A proline, set in a loop with a tryptophan close by, marks the site on this target, a jacalin-type lectin domain-containing protein from Bifidobacterium.

The target sequence is: MIKSQYGTVTGVKSGKIAQISINWKSASADSWGSGQFGTIPEGWRPAVVTHGTWSGRDGGSQRDFILETNGNFRYANCGAVQNSGTFSGTMTYILA

The starting design, a 73-residue minibinder, is: SLTEDQAKTFVDGNITYTYDYDPNGFLVVIVLDENEFEMVKVPKEDDVISDNDSDEEILAKLKEVYEKLKAEQ

Co-folded model of the target and the binder:
Amino acid sequence: MIKSQYGTVTGVKSGKIAQISINWKSASADSWGSGQFGTIPEGWRPAVVTHGTWSGRDGGSQRDFILETNGNFRYANCGAVQNSGTFSGTMTYILA
Amino acid sequence: SLTEDQAKTFVDGNITYTYDYDPNGFLVVIVLDENEFEMVKVPKEDDVISDNDSDEEILAKLKEVYEKLKAEQ
Repeated sequence: MIKSQYGTVTGVKSGKIAQISINWKSASADSWGSGQFGTIPEGWRPAVVTHGTWSGRDGGSQRDFILETNGNFRYANCGAVQNSGTFSGTMTYILA
Repeated sequence: SLTEDQAKTFVDGNITYTYDYDPNGFLVVIVLDENEFEMVKVPKEDDVISDNDSDEEILAKLKEVYEKLKAEQ
């Protein structure tokens, strides 16, 4: 039937501290490429480029999450193919 | 529309809905509420926004897409 890749980035902040959570569902074919989550809104952007990593249960692949100071938020796979499933990550950073 | 972003942005109570399309044509919805936000990349089959939709139609569709995808998490 229909196969799709989609995900969410959820954030909370207090003072100058922000925490974001990434929850992503991918089809197997797309699990190891690179791409963009989107542009993080004004007021939620980091003071310096912030990197995070994938936190999934399969343990088989590494993914670099990159949040740039202009709000550009993207990922890049760093190794083995992730066949399918949900992956997630959390990043905590200082707001600009 | 809001002056700062000039993006497609709608306010409903304390919640602000903003949407845009990524370089691959996927709808991205941002929902803001005080000290929280959620950004959702929407599968193409769930993207029901039309270029001819009125502002009211767009806001209604954004709410439906957001609630559907939130419930699937």

The binder's strand 3 rests on that proline, target Pro41, while its strand 4 pairs through backbone hydrogen bonds with target Gly7, Val9 and Gly11. All structures and effects on binding described here are computed, not measured in a laboratory. Each step mutates the baseline, the best design so far, and is compared with it.

On a budget that covers only improvements, does p.Met39Thr qualify? It doesn't; predicted binding falls sharply. The binder's Met39, on strand 4, pairs its backbone with target Val9 and nestles against target Val9, Phe37 and Gly38. With threonine, no reliable binding arrangement emerges. A short, branched side chain probably cannot span the surface that the long, flexible methionine covers.

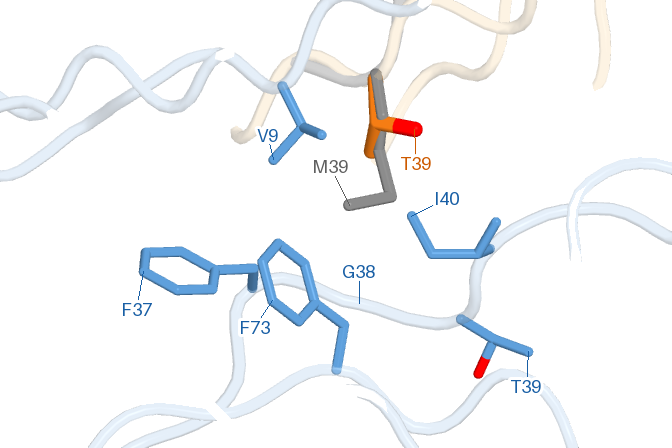
Binder p.Met39Thr overlaid on the earlier pose, with the old side chain gray, the new one orange and target residues, including Val9, Phe37 and Gly38, blue. Dashes in these pictures mark polar contacts in a single prediction; some don't hold up in repeat predictions, and the text doesn't count them.

Before p.Glu36Gly/p.Met39Thr goes on the order sheet, does it hurt binding? Yes, modelled binding suffers badly, and the binder's placement becomes uncertain. Its Glu36, also on strand 4, only grazes target Gly11, Val12 and Trp44 in the baseline. The threonine already causes a large loss alone, so the glycine's effect cannot be read here.

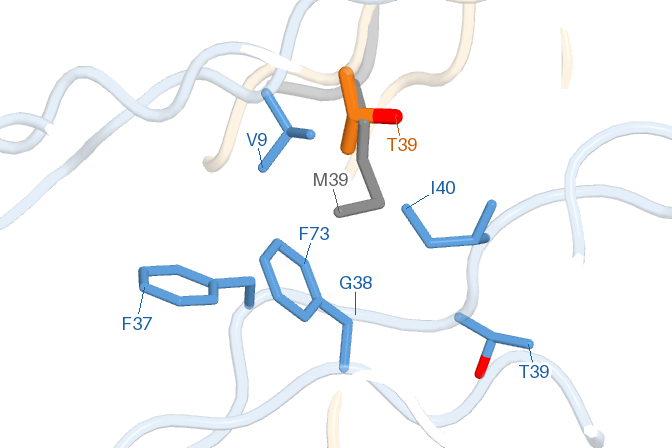
Binder p.Met39Thr overlaid on the earlier pose, near target Val9, Phe37 and Gly38.

Is the binder worse than the baseline after p.Met39Val/p.Lys44Ile? Yes, it is predicted to bind far worse, with no dependable pose. The binder's loop residue Lys44 has no lasting target contact to lose, so suspicion falls on its Met39, though neither mutation is isolated. Valine is nonpolar but short, suggesting that hydrophobicity without reach is insufficient.

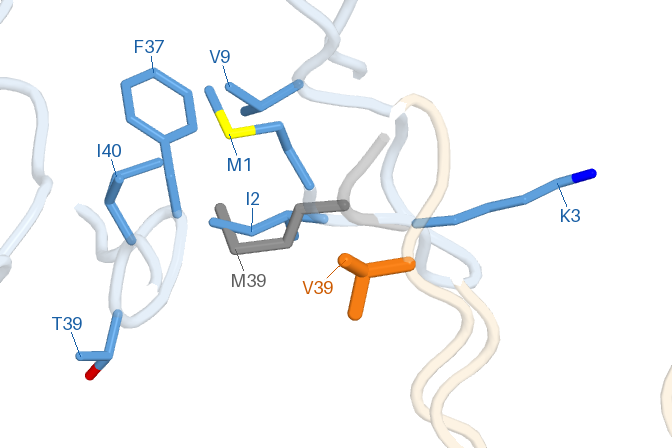
Binder p.Met39Val, with target residues including Val9, Phe37 and Ile40.

Does the p.Glu4Met variant gain or lose affinity? It loses predicted affinity and can no longer be placed with confidence. The binder's Glu4 lies in a loop near target Glu42, and removing one of two neighboring negative charges would ordinarily help. The contacts do not explain this result.

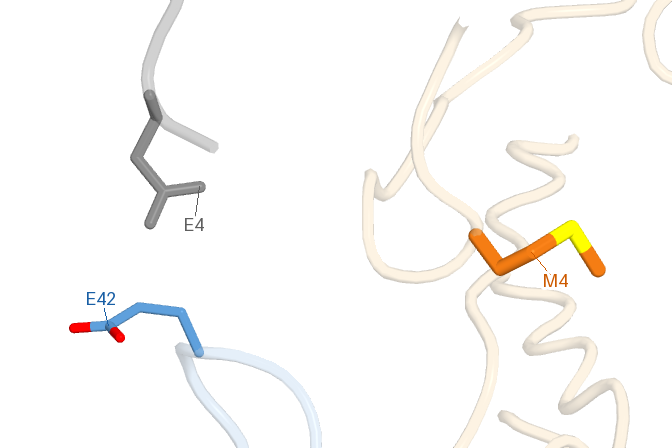
Binder p.Glu4Met overlaid on the earlier pose, beside target Glu42.

Frankly, is p.Glu36Asp/p.Gln73Ser bad news for binding? Yes, computed binding drops steeply, leaving no trustworthy pose. In the baseline, the binder's terminal Gln73 leans on target Thr8, and its Glu36 only brushes the target. Both side chains get shorter, which may cost contact, but the blame cannot be divided.

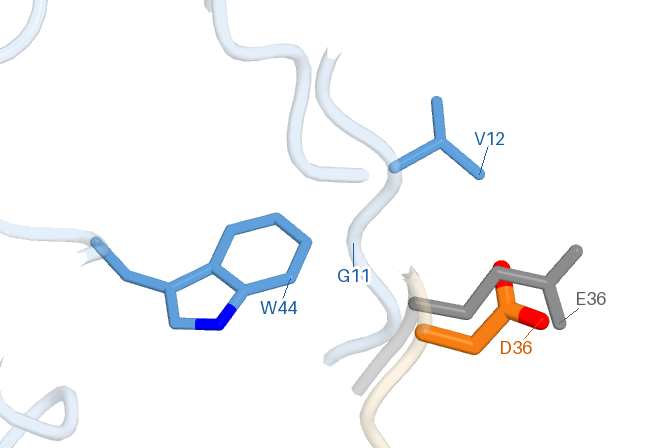
Binder p.Glu36Asp, with target Gly11, Val12 and Trp44.

If only improvements are affordable, does p.Phe26Asn/p.Glu38Thr make the cut? It does; predicted binding goes up, and both mutations enter the baseline. On binder strand 3, Asn26 meets target Tyr6, where phenylalanine has no consistent contact. On strand 4, Thr38 sits against target Thr10, whereas glutamate only skims that area. Threonine also suits strands well, but either mutation could supply the gain.

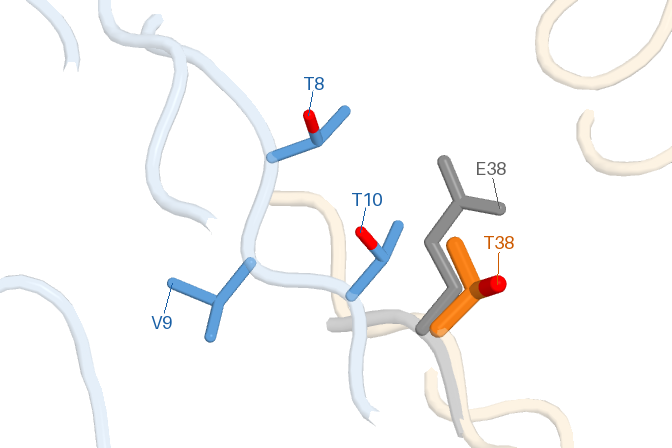
Binder p.Glu38Thr, with target Thr8, Val9 and Thr10.

Would ordering p.Met39Thr/p.Val40Ile mean giving up binding? Yes, a great deal by prediction, and the pose is unresolved. The binder's Val40 lies on strand 4 against target Gln5 and Thr8 in the baseline. Losing the methionine may again account for the drop, so isoleucine cannot be judged separately.

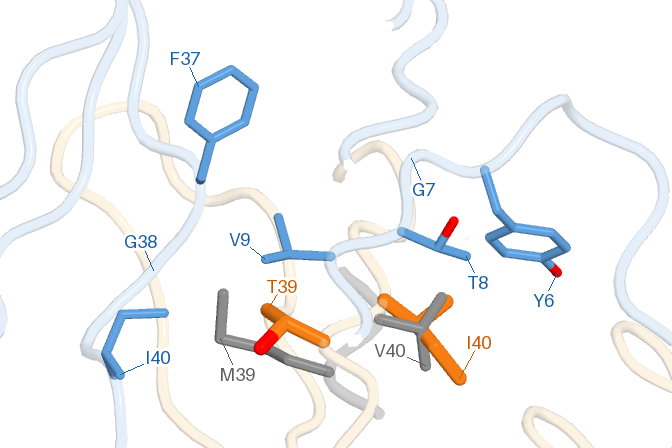
Binder p.Met39Thr/p.Val40Ile, with target Thr8, Val9, Phe37 and their neighbors.

Does p.Glu36Tyr/p.Phe37His make a worse binder than the baseline? Yes, it is modelled as far worse, without a convincing pose. In the baseline, binder Glu36 touches target Val12, while binder Phe37, on strand 4, fills a largely hydrophobic pocket that includes target Val9, Ile20, Ile40, Pro41 and Trp44. The smaller, more polar histidine probably suits that pocket poorly, though the tyrosine may contribute.

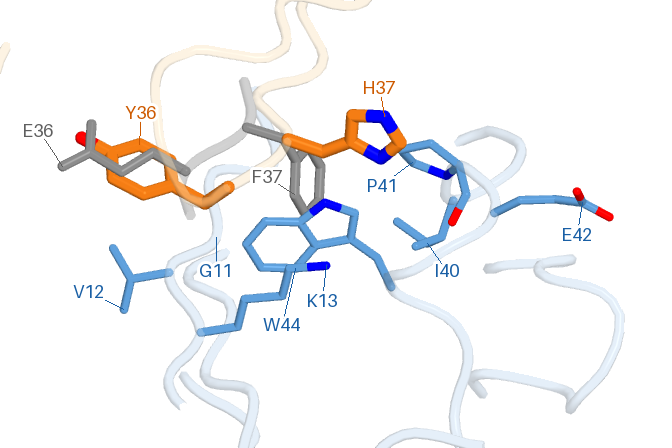
Binder p.Glu36Tyr/p.Phe37His overlaid on the earlier pose, near target Val12, Ile40, Pro41 and Trp44.

Is affinity gained or lost with p.Lys41Gln? Predicted affinity goes down. The binder's Lys41, on strand 4, lies against target Tyr6 and Trp24 and hydrogen bonds to the backbone of target Gln36. Glutamine keeps the strand pairing and the Tyr6 contact but loses Trp24 and Gln36, likely because it lacks lysine's reach and charged tip.

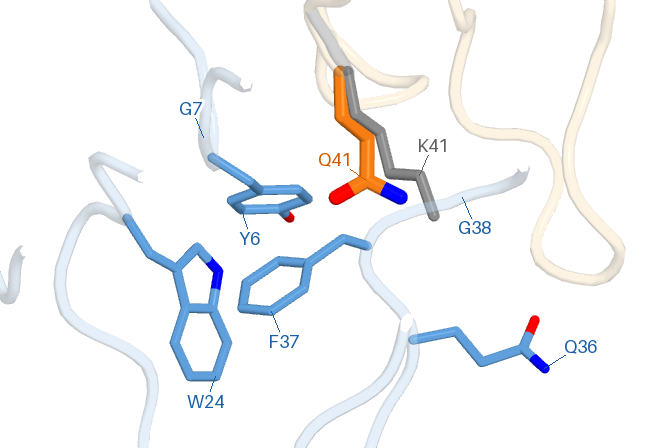
Binder p.Lys41Gln, with target Tyr6, Trp24 and Gln36.

Honestly, does p.Pro43Ile spell trouble? Yes, binding is expected to suffer. At this binder loop position, isoleucine touches target Gln5 and Tyr6 just as proline does. Elsewhere, binder Lys68 gains a hydrogen bond to the backbone of target Ile2, while binder Thr38 loses target Thr10. Proline's rigidity may help keep the adjoining strand seated.

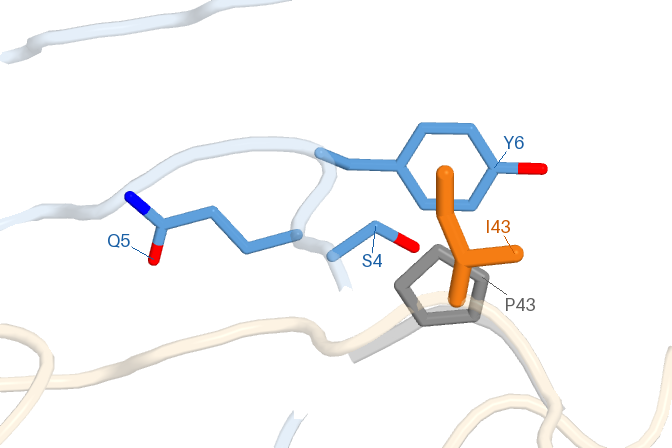
Binder p.Pro43Ile, with target Ser4, Gln5 and Tyr6.

With funds only for stronger binders, does p.Lys41Asn/p.Pro43Val qualify? It doesn't; computed binding goes down. Binder Asn41 retains the strand pairing and target Trp24, but gives up packing with target Tyr6 and the bond to target Gln36. Binder Val43 keeps target Tyr6 and loses Gln5. Binder Asn26 also leaves target Tyr6, while binder Glu45 picks up target Lys3. Either mutation could be responsible.

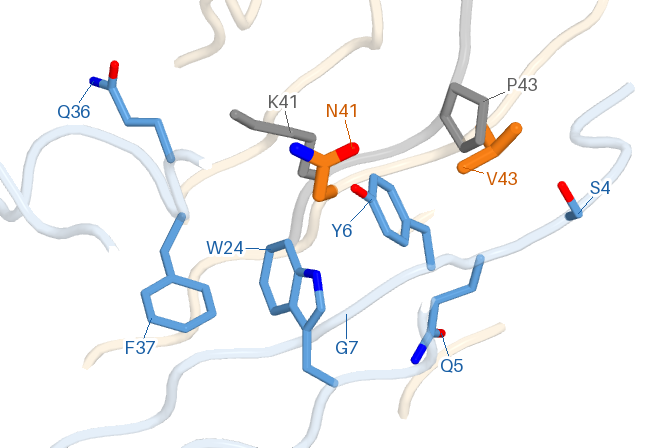
Binder p.Lys41Asn/p.Pro43Val, with target Gln5, Tyr6, Trp24 and Gln36.

Before p.Phe37Trp is ordered, does it harm binding? Yes, predicted binding suffers severely. The binder's Phe37 both fills the hydrophobic pocket and pairs with the backbone of target Gly11; with tryptophan, no credible pose remains. The larger ring is probably too bulky. Together with the histidine variant, this suggests that being aromatic is not enough.

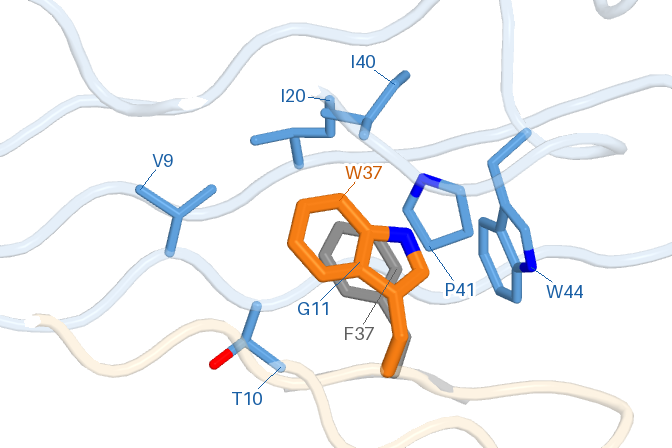
Binder p.Phe37Trp, with target Val9, Ile20, Ile40, Pro41 and Trp44.

Does p.Val40Ala/p.Lys41Arg leave the binder weaker than the baseline? Yes, it is predicted to be much weaker. Binder Ala40 scarcely reaches target Gly7 and Thr8, whereas valine rests on target Gln5 and Thr8. Binder Arg41 keeps target Gly7 and Trp24, loses Tyr6, and trades the bond to target Gln36 for a bond and packing with target Phe37. Both changes plausibly loosen the paired strands.

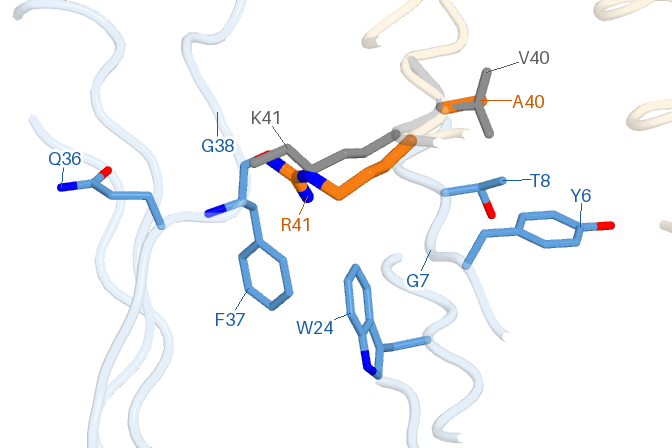
Binder p.Val40Ala/p.Lys41Arg, with target Tyr6, Thr8, Trp24, Gln36 and Phe37.

Does affinity rise or fall with p.Lys68Glu? Modelled affinity rises, and the mutation joins the baseline. On the binder's helix, Lys68 simply touches target Met1. Glutamate keeps that contact and adds a hydrogen bond to the same residue's backbone. An acidic side chain probably suits the backbone donors and positive charge at the start of the target chain.

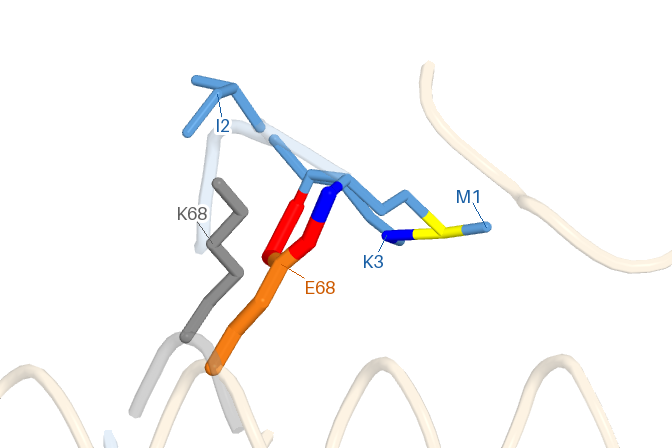
Binder p.Lys68Glu, with target Met1, Ile2 and Lys3.

In plain terms, is p.Leu32Val bad news? No, good news: predicted binding rises, and this mutation is carried forward too. On binder strand 3, leucine contacts target Pro41, while valine contacts both Pro41 and Trp44. Binder Glu36 also gains contact with target Val12. The compact, strand-favoring valine may let the surfaces settle closer.

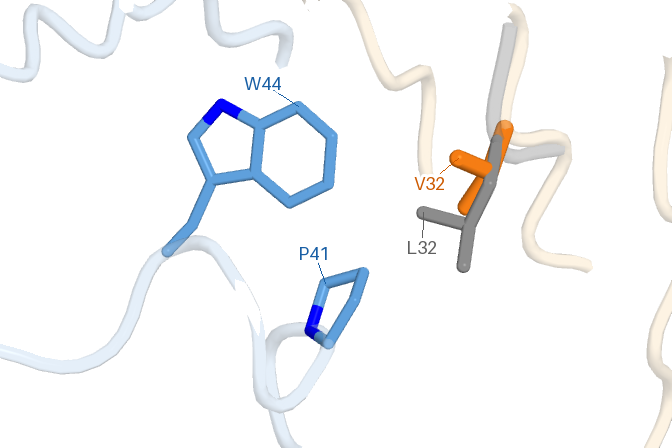
Binder p.Leu32Val, with target Pro41 and Trp44.

Does p.Val40Leu earn a place in a budget reserved for gains? It doesn't; expected binding declines. The binder's Val40 fits against target Gln5 and Thr8, but leucine makes only glancing contact there, although binder Leu69 now reaches target Thr8. Since the smaller alanine also loses this fit, shape seems to matter more than bulk.

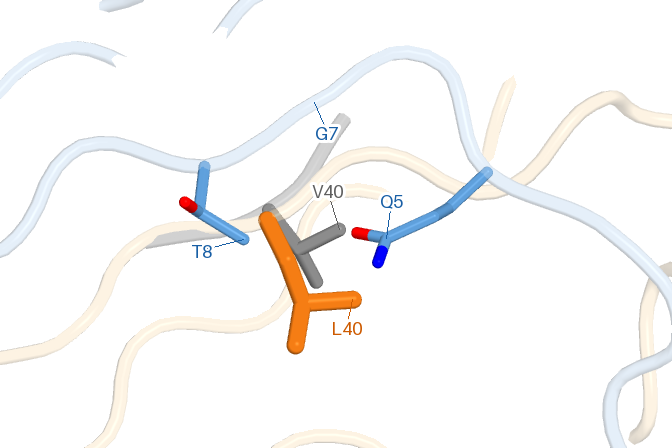
Binder p.Val40Leu, with target Gln5, Gly7 and Thr8.

The best design of the series carries p.Phe26Asn/p.Leu32Val/p.Glu38Thr/p.Lys68Glu. It is predicted to bind far better than the start, with a confidently modelled interface.

Its sequence is: SLTEDQAKTFVDGNITYTYDYDPNGNLVVIVVDENEFTMVKVPKEDDVISDNDSDEEILAKLKEVYEELKAEQ

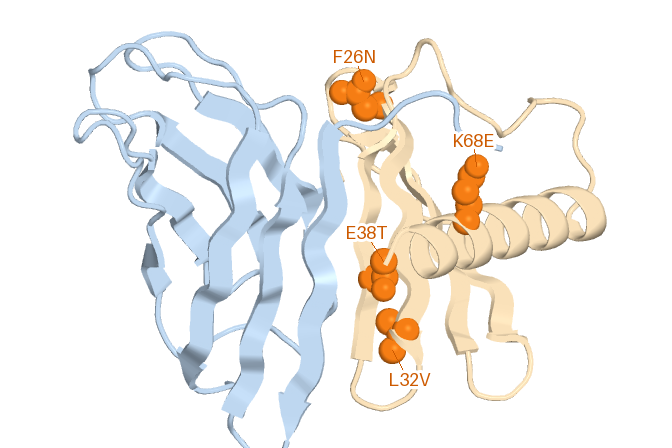
The whole final complex, with the target pale blue, the binder pale orange and side chains that differ from the start as orange spheres.

For this target, the predictions favor a binder strand paired with the target's Tyr6 to Gly11 stretch. Along that strand, the binder does best with Phe37 in the hydrophobic pocket, a long nonpolar Met39, a compact branched Val40, and Lys41 reaching target Trp24 and Gln36, followed by Pro43 in the loop. Around this core, they favor binder Val32 against target Pro41 and Trp44, an acidic binder Glu68 beside target Met1, and binder Asn26 and Thr38, which are supported only as a pair.

They disfavor short branched residues at binder position 39, a larger ring at 37, leucine at 40, a shorter amide at 41, isoleucine at 43 and, for unclear reasons, methionine at 4. Histidine at 37, alanine at 40 and arginine at 41 also look risky, though each appears only alongside another mutation.